User: A valine on a loop of the target, a DUF4102 domain-containing protein, sits against the first helix of a 75-residue minibinder.

The target sequence is: MNRQFEIVGKSGARYRYTALEEDRFLPPAGANFVIARLTKEGPTVVYAGETDNLANQTWRKTLEKARETYRDAAVLTRLNVTRAVREAERVDLVAQHQPPLNG

The starting binder is: SQMALDNLRALARLIRAFVERGKPEFAAIYLDELDYLINEAFRRGLLTREEFEGLTRAYRGVARMHRRAVRAKRQ

Here is the predicted structure of the unmutated complex.
């Protein structure tokens, strides 16, 4: 069972993200991803990104880097096929959460 | 908004392609995601009622195709 979490943006929008917890099929599709610590209060976002092809697993290098500081970091994903939507949602999350690894 | 509409139409097309290419076992999670995202966008005011109804019809069409494909594989 893949755990699901709502992550709120600066706009007030509530985005549903799904934790990547098993050997899931990763579609060759655009997606947003976050790297987060999963606490009892919910996810604490440490990186917000996007990819035009989730199957390429470009988030993996970022996860490895995040785990140097946040050993328990996990990846959460949300399908968004178009770049315009992926960028708008990424910016909304960065503005709200100021993730330390986004620079 | 046109951005939300384009994104959801693209997702529907992707899921349909998975079902058509004989990968119906992988489409189920993405069908649930499509349904959720259509309703999310409507609640956020990103879709007109006509756009929401059109996307809902597209979702139902893909869902029917998926159910037929799953049943065919069991036989």
């Amino acid at each position: 069972m893949n755990r699901q979490f709502e992550i709120v943006g600066k706009s007030g929008a509530r985005y549903r993200y799904t934790a990547l917890e098993e050997d899931r099929f990763l579609p060759p599709a655009g997606a947003n991803f976050v790297i987060a610590r999963l606490t009892k209060e919910g996810p604490t976002v440490v990186y917000a990104g996007e990819t035009d092809n989730l199957a390429n697993q470009t988030w993996r290098k970022t996860l490895e880097k995040a785990r140097e500081t946040y050993r328990d970091a996990a990846v959460l994903t949300r399908l968004n096929v178009t770049r315009a939507v992926r960028e708008a949602e990424r910016v909304d999350l960065v503005a709200q959460h100021q993730p330390p690894l986004n620079g | 908004s046109q951005m939300a509409l384009d994104n959801l139409r693209a997702l529907a097309r992707l899921i349909r392609a998975f079902v058509e290419r004989g990968k119906p076992e992988f489409a189920a999670i993405y069908l649930d995601e499509l349904d959720y995202l259509i309703n999310e966008a409507f609640r956020r005011g990103l879709l007109t009622r006509e756009e929401f109804e059109g996307l809902t019809r597209a979702y139902r069409g893909v869902a029917r195709m998926h159910r037929r494909a799953v049943r065919a594989k069991r036989q």

How are mutations in this binder judged?

Model: Each variant is compared with the reference, the best design up to that point. All structures and changes in binding are computed, not measured.

User: Binder Ile15, in helix 1, makes no lasting contact with the target. Does alanine in place of Ile15 impair binding?

Model: No, it is predicted to improve binding. Alanine makes no lasting contact either, so the interface doesn't explain the gain. This variant becomes the reference.

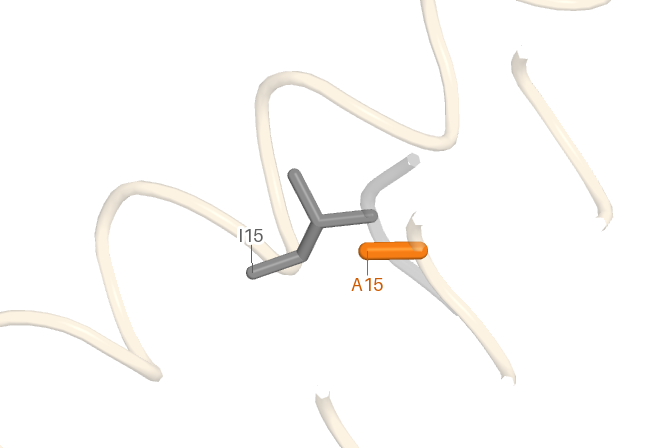
Alanine in place of Ile15, with the old side chain gray and the new one orange; target residues, blue in close-ups, are too distant to appear. In every panel, a dashed line is a polar contact in that particular model; the text counts only contacts that most of the models share.

User: Binder Ala10 rests on target Val81, and Glu40 in helix 2 forms a salt bridge with target Arg78. Tell me whether valine in place of Ala10, with tyrosine in place of Glu40, affects binding.

Model: It seems to: predicted binding weakens sharply. No reliable bound arrangement emerges, so there are no new contacts to interpret, and neither mutation can be blamed alone. Both are dropped.

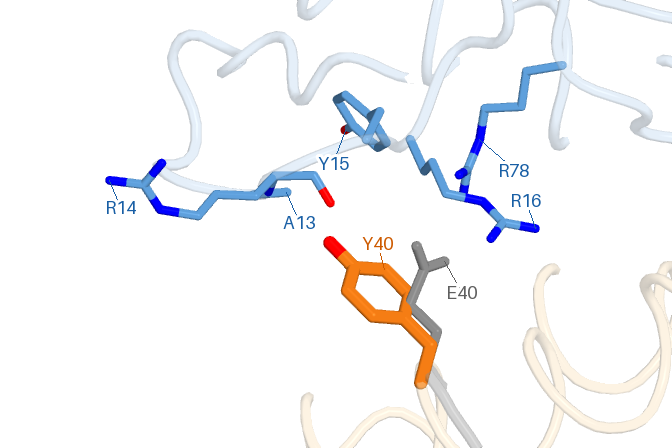
Tyrosine in place of Glu40, overlaid on the reference pose beside target Ala13, Arg14, Tyr15, Arg16 and Arg78.

User: Binder Leu11, in helix 1, also lies against target Val81. How does phenylalanine in place of Leu11 look for binding?

Model: Promising: modelled binding improves. The ring touches target Leu79 and Asn80 as well as Val81. Covering more of this stretch may help in this setting, though that doesn't make a ring essential. Phe11 joins the reference.

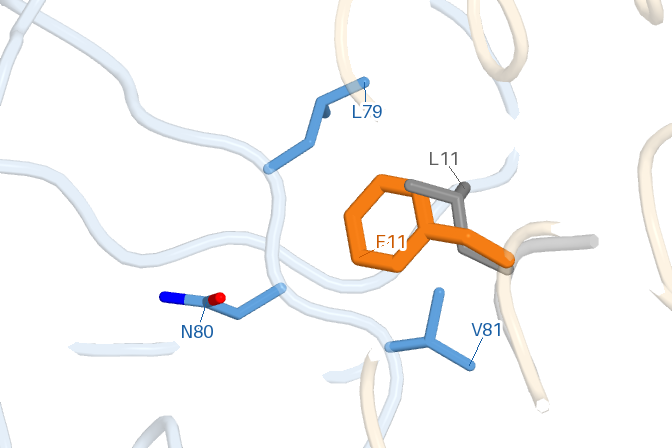
Phenylalanine in place of Leu11, with target Leu79, Asn80 and Val81.

User: In the binder's helix 2, Tyr30 now contacts target Ala29 and Val81, while Leu37 grazes target Arg78 and Leu79. Does leucine in place of Tyr30, with glutamine in place of Leu37, cost us anything?

Model: No, it gains predicted binding, and both mutations carry forward. Leu30 settles against target Pro27 and Leu79, and Gln37 hydrogen-bonds to the backbone of that leucine. Binder Leu14 picks up target Ala29 and binder Phe26 picks up target Pro27, while binder Phe11 loses target Asn80. Leucine plausibly suits the nonpolar patch, and glutamine's amide offers a bond that a hydrocarbon side chain cannot, but their contributions can't be separated.

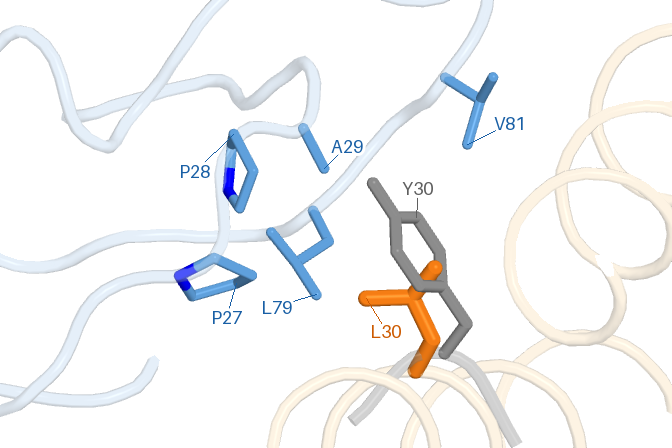
Leucine in place of Tyr30, with target Pro27, Pro28, Ala29, Leu79 and Val81.

User: Binder Gly54, in helix 3, has no stable partner on the target. Would glutamate in place of Gly54 be a gain or a loss?

Model: Neither one, by the prediction. Glutamate finds no partner either, which probably explains the indifference. The reference keeps glycine.

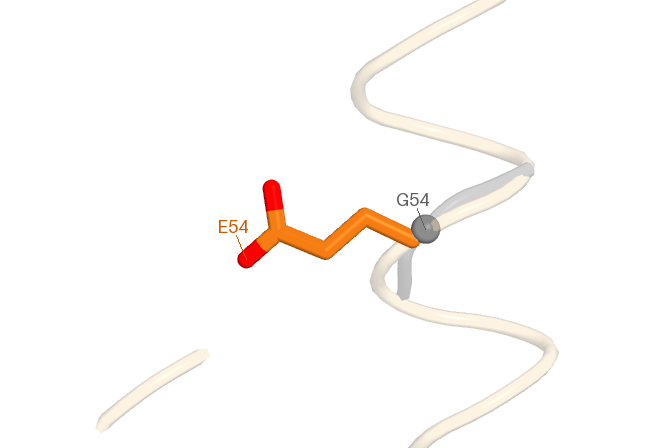
Glutamate in place of Gly54, with no target residue near enough to show.

User: Binder Met3, early in helix 1, leans on Ala84, Val85 and Ala88 in a target helix. Does tyrosine in place of Met3 impair binding?

Model: No; binding is expected to stay intact. Tyrosine reaches only target Ala84, suggesting that the other two contacts add little or that the ring compensates for them. Met3 stays.

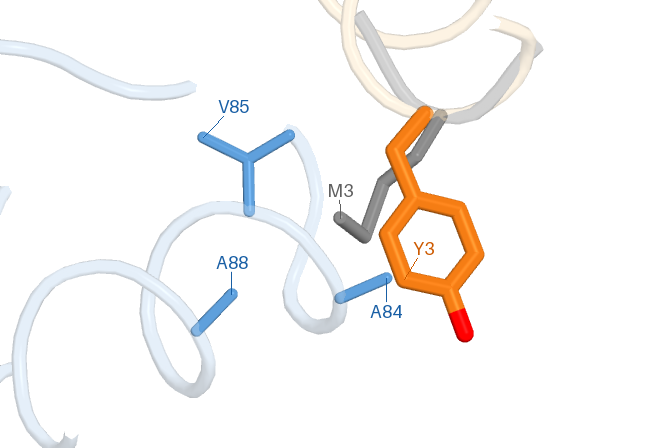
Tyrosine in place of Met3, with target Ala84, Val85 and Ala88.

User: Binder Phe11 currently touches target Leu79 and Val81. Tell me whether valine in place of Phe11 affects binding.

Model: It doesn't appear to in the prediction. Valine retains only target Val81, and binder Met3 loses target Val85. Meanwhile the binder's helix 2 gains contacts: Asp32 forms a salt bridge with target Arg16, Glu33 hydrogen-bonds to the backbone of target Leu79, and Gln37 meets target Arg78. These may offset the missing ring. The reference keeps Phe11.

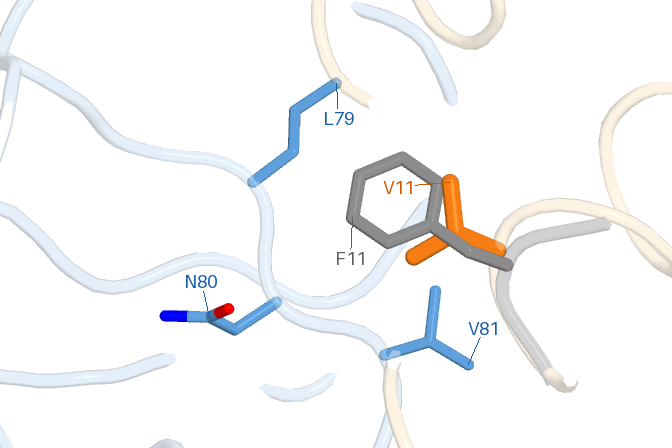
Valine in place of Phe11, with target Leu79, Asn80 and Val81.

User: Binder Phe26, in helix 2, nestles against the target loop at Phe25, Pro27 and Pro28. How does histidine in place of Phe26 look?

Model: Unremarkable, with computed binding about the same. Histidine keeps target Phe25 and Pro28 but misses Pro27, so a smaller, more polar ring seems adequate here. It isn't carried forward.

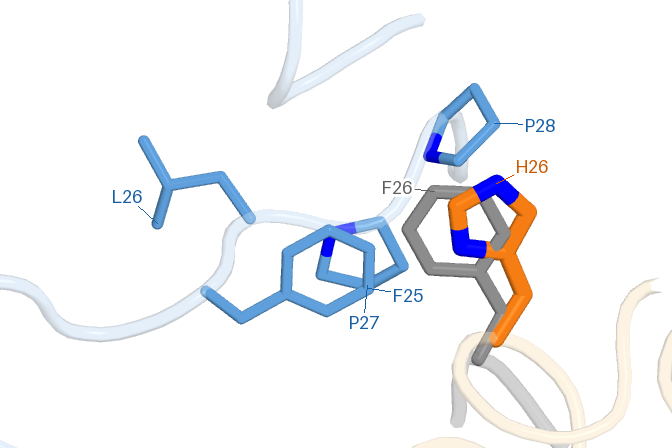
Histidine in place of Phe26, with target Phe25, Leu26, Pro27 and Pro28.

User: In helix 2, binder Glu33 forms a salt bridge with target Arg16 and touches target Leu79, while binder Arg44 sits near the like charge of target Arg78. Does aspartate in place of Glu33, with tyrosine in place of Arg44, cost us anything?

Model: Yes, a great deal of predicted binding is lost. Yet Asp33 keeps both contacts, and Tyr44 removes the like-charge pairing and just brushes target Arg14. The contacts don't account for the drop. The shorter aspartate might strain the salt bridge, but either mutation could be responsible, and neither is kept.

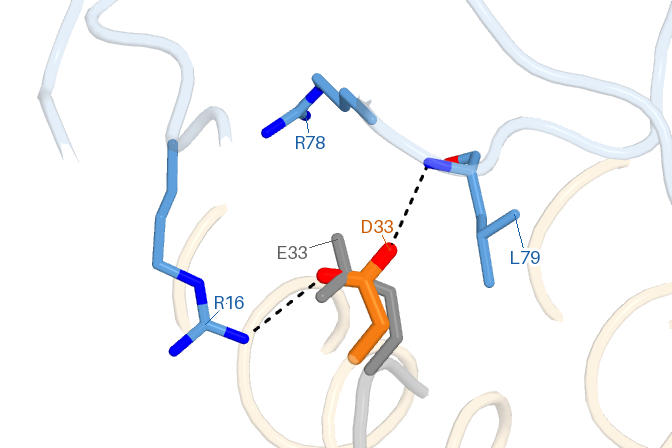
Aspartate in place of Glu33, with target Arg16, Arg78 and Leu79.

User: Binder Asn7, in helix 1, hydrogen-bonds to target Asn80 and Thr82 and to the backbone of Val81 and Thr82, while resting against Thr82 and Val85. Binder Phe26 covers target Phe25, Pro27 and Pro28. Would leucine in place of Asn7, with methionine in place of Phe26, be a gain or a loss?

Model: A large predicted loss, with no dependable placement of the binder. Leucine's side chain cannot make asparagine's hydrogen bonds, which is the likelier cause given that position 26 tolerates histidine. The paired mutations leave that unproven. The reference stands.

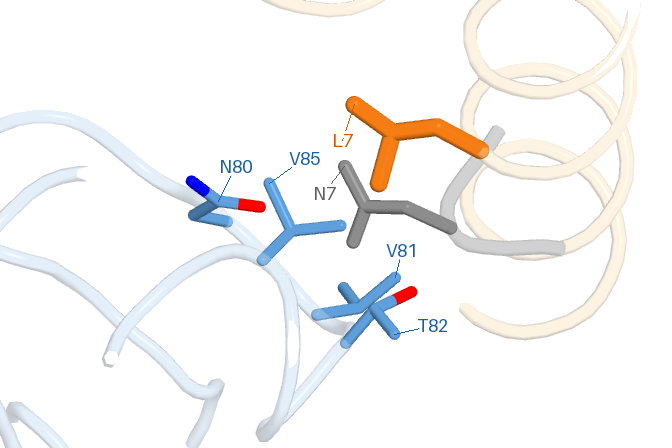
Leucine in place of Asn7, with target Asn80, Val81, Thr82 and Val85.

User: Starting from those same three loop contacts, does leucine in place of binder Phe26 impair binding?

Model: No; modelled binding is left intact. Leucine still reaches target Phe25, Pro27 and Pro28, so this nonpolar surface apparently needs no aromatic partner. Phe26 remains.

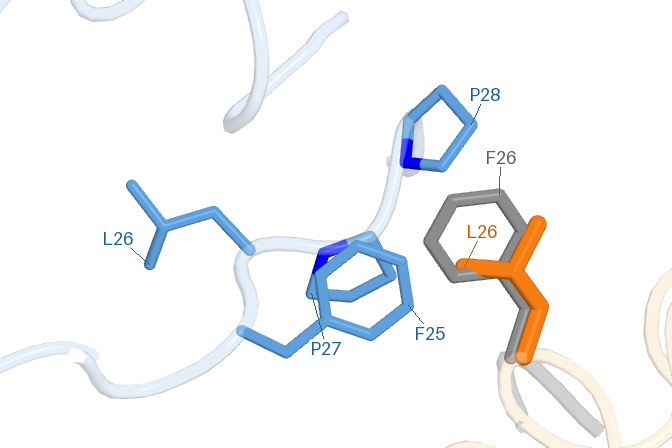
Leucine in place of Phe26, with target Phe25, Leu26, Pro27 and Pro28.

User: Binder Ala10 touches only target Val81. Tell me whether isoleucine in place of Ala10 affects binding.

Model: It doesn't appear to change predicted binding. Isoleucine contacts both target Val81 and Thr82, so there seems to be room for a branched side chain. That shifts suspicion for the earlier Val10 and Tyr40 result toward the tyrosine, without settling it. Ala10 stays.

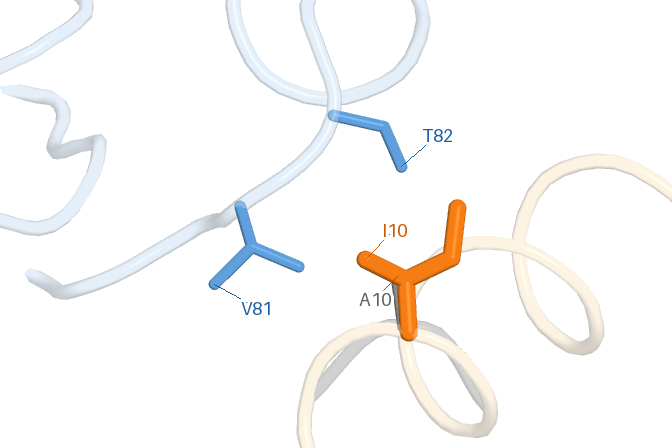
Isoleucine in place of Ala10, with target Val81 and Thr82.

User: Binder Arg21, in helix 1, has no persistent contact with the target. How does glutamine in place of Arg21 look?

Model: Unremarkable, with expected binding essentially unchanged. Glutamine doesn't engage the target either, so this charge probably matters little to the interface. The reference is unaltered.

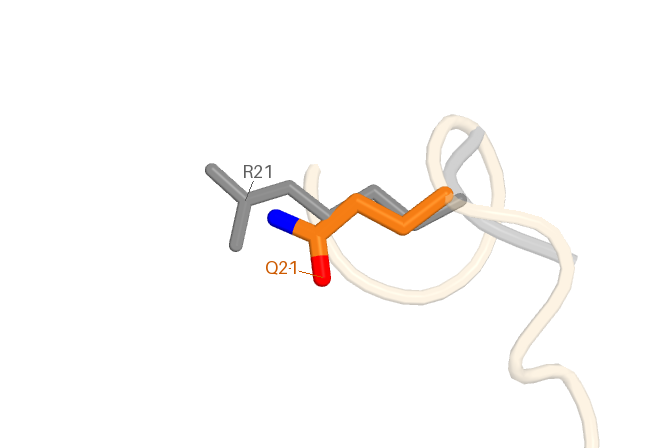
Glutamine in place of Arg21, with no target residue close enough to appear.

User: Binder Asn7 hydrogen-bonds along the target loop from Asn80 to Thr82, and binder Ala10 meets target Val81. Does glutamine in place of Asn7, with glutamate in place of Ala10, cost us anything?

Model: No cost; predicted binding holds. Gln7 keeps the same hydrogen-bond partners and lies against target Asn80, Val81, Thr82 and Val85. Glu10 touches target Val81 and Thr82, while binder Leu14 loses target Ala29. Retaining an amide at position 7 probably preserves the grip on the loop. Neither mutation is adopted.

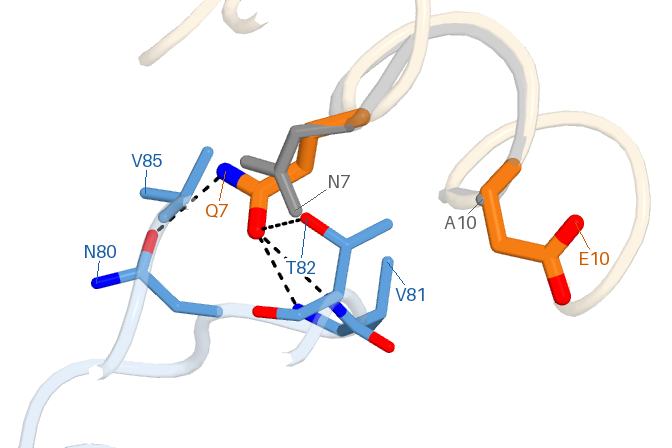
Glutamine in place of Asn7 and glutamate in place of Ala10, with target Asn80, Val81, Thr82 and Val85.

User: Binder Glu40 pairs its charge with target Arg78. Would glutamine in place of Glu40 be a gain or a loss?

Model: Neither one, as computed. The salt bridge disappears and glutamine only skims target Arg14. The bridge thus seems dispensable, and its loss alone is unlikely to explain the Tyr40 variant. Glu40 stays.

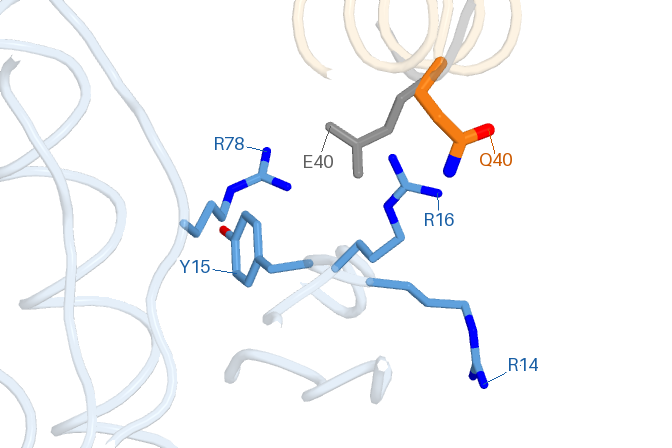
Glutamine in place of Glu40, with target Arg14, Tyr15, Arg16 and Arg78.

User: Binder Ala10 sits on target Val81, and binder Leu30 on target Pro27 and Leu79. Does tryptophan in place of Ala10, with valine in place of Leu30, impair binding?

Model: No; binding is predicted to remain intact. Trp10 spans target Val81 and Thr82, while Val30 scarcely reaches target Leu79. Binder Phe11 regains target Asn80, and binder Arg44 leaves target Arg78 for Ala13. These changes may balance the thinner packing at position 30, or each may matter little. The reference stands.

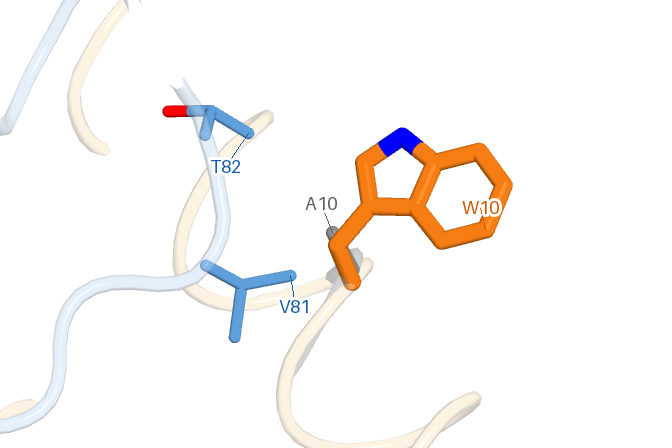
Tryptophan in place of Ala10, with target Val81 and Thr82.

User: Which design comes out best overall?

Model: The one with phenylalanine in place of Leu11, alanine in place of Ile15, leucine in place of Tyr30 and glutamine in place of Leu37. Its predicted binding is far better than the starting binder's, and its interface is modelled with confidence.

Its sequence is: SQMALDNLRAFARLARAFVERGKPEFAAILLDELDYQINEAFRRGLLTREEFEGLTRAYRGVARMHRRAVRAKRQ

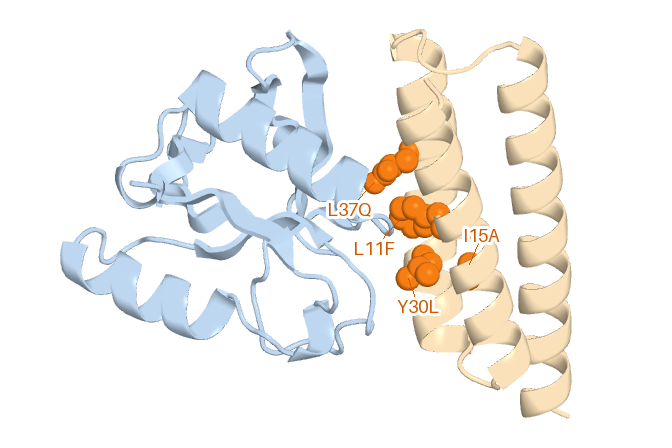
The whole final complex, with the target pale blue, the binder pale orange and the side chains that differ from the start as orange spheres.

User: What does this target want from a binder?

Model: The predictions favor an amide at binder position 7, asparagine or glutamine, to hydrogen-bond with the target loop from Asn80 to Thr82. They also favor nonpolar packing on target Val81 from position 11, where phenylalanine beats leucine, although valine matches phenylalanine in a later reference. On helix 2, they prefer Leu30 and Gln37 as a pair, one against target Pro27 and Leu79 and the other bonded to the Leu79 backbone. Binder Ala15 is favored for reasons the contacts don't reveal.

There is latitude elsewhere. Position 26 can cover the target's Phe25 loop with phenylalanine, leucine or histidine, position 10 accepts small or bulky side chains, and positions 3, 21 and 54 tolerate the mutations tried. The combinations to avoid in the binder are Leu7 with Met26, Val10 with Tyr40, and Asp33 with Tyr44. Since each fares badly as a pair, the cautious reading of the predictions is to keep the amide at 7, keep glutamate at 33 opposite target Arg16, and leave tyrosine out of 40 and 44.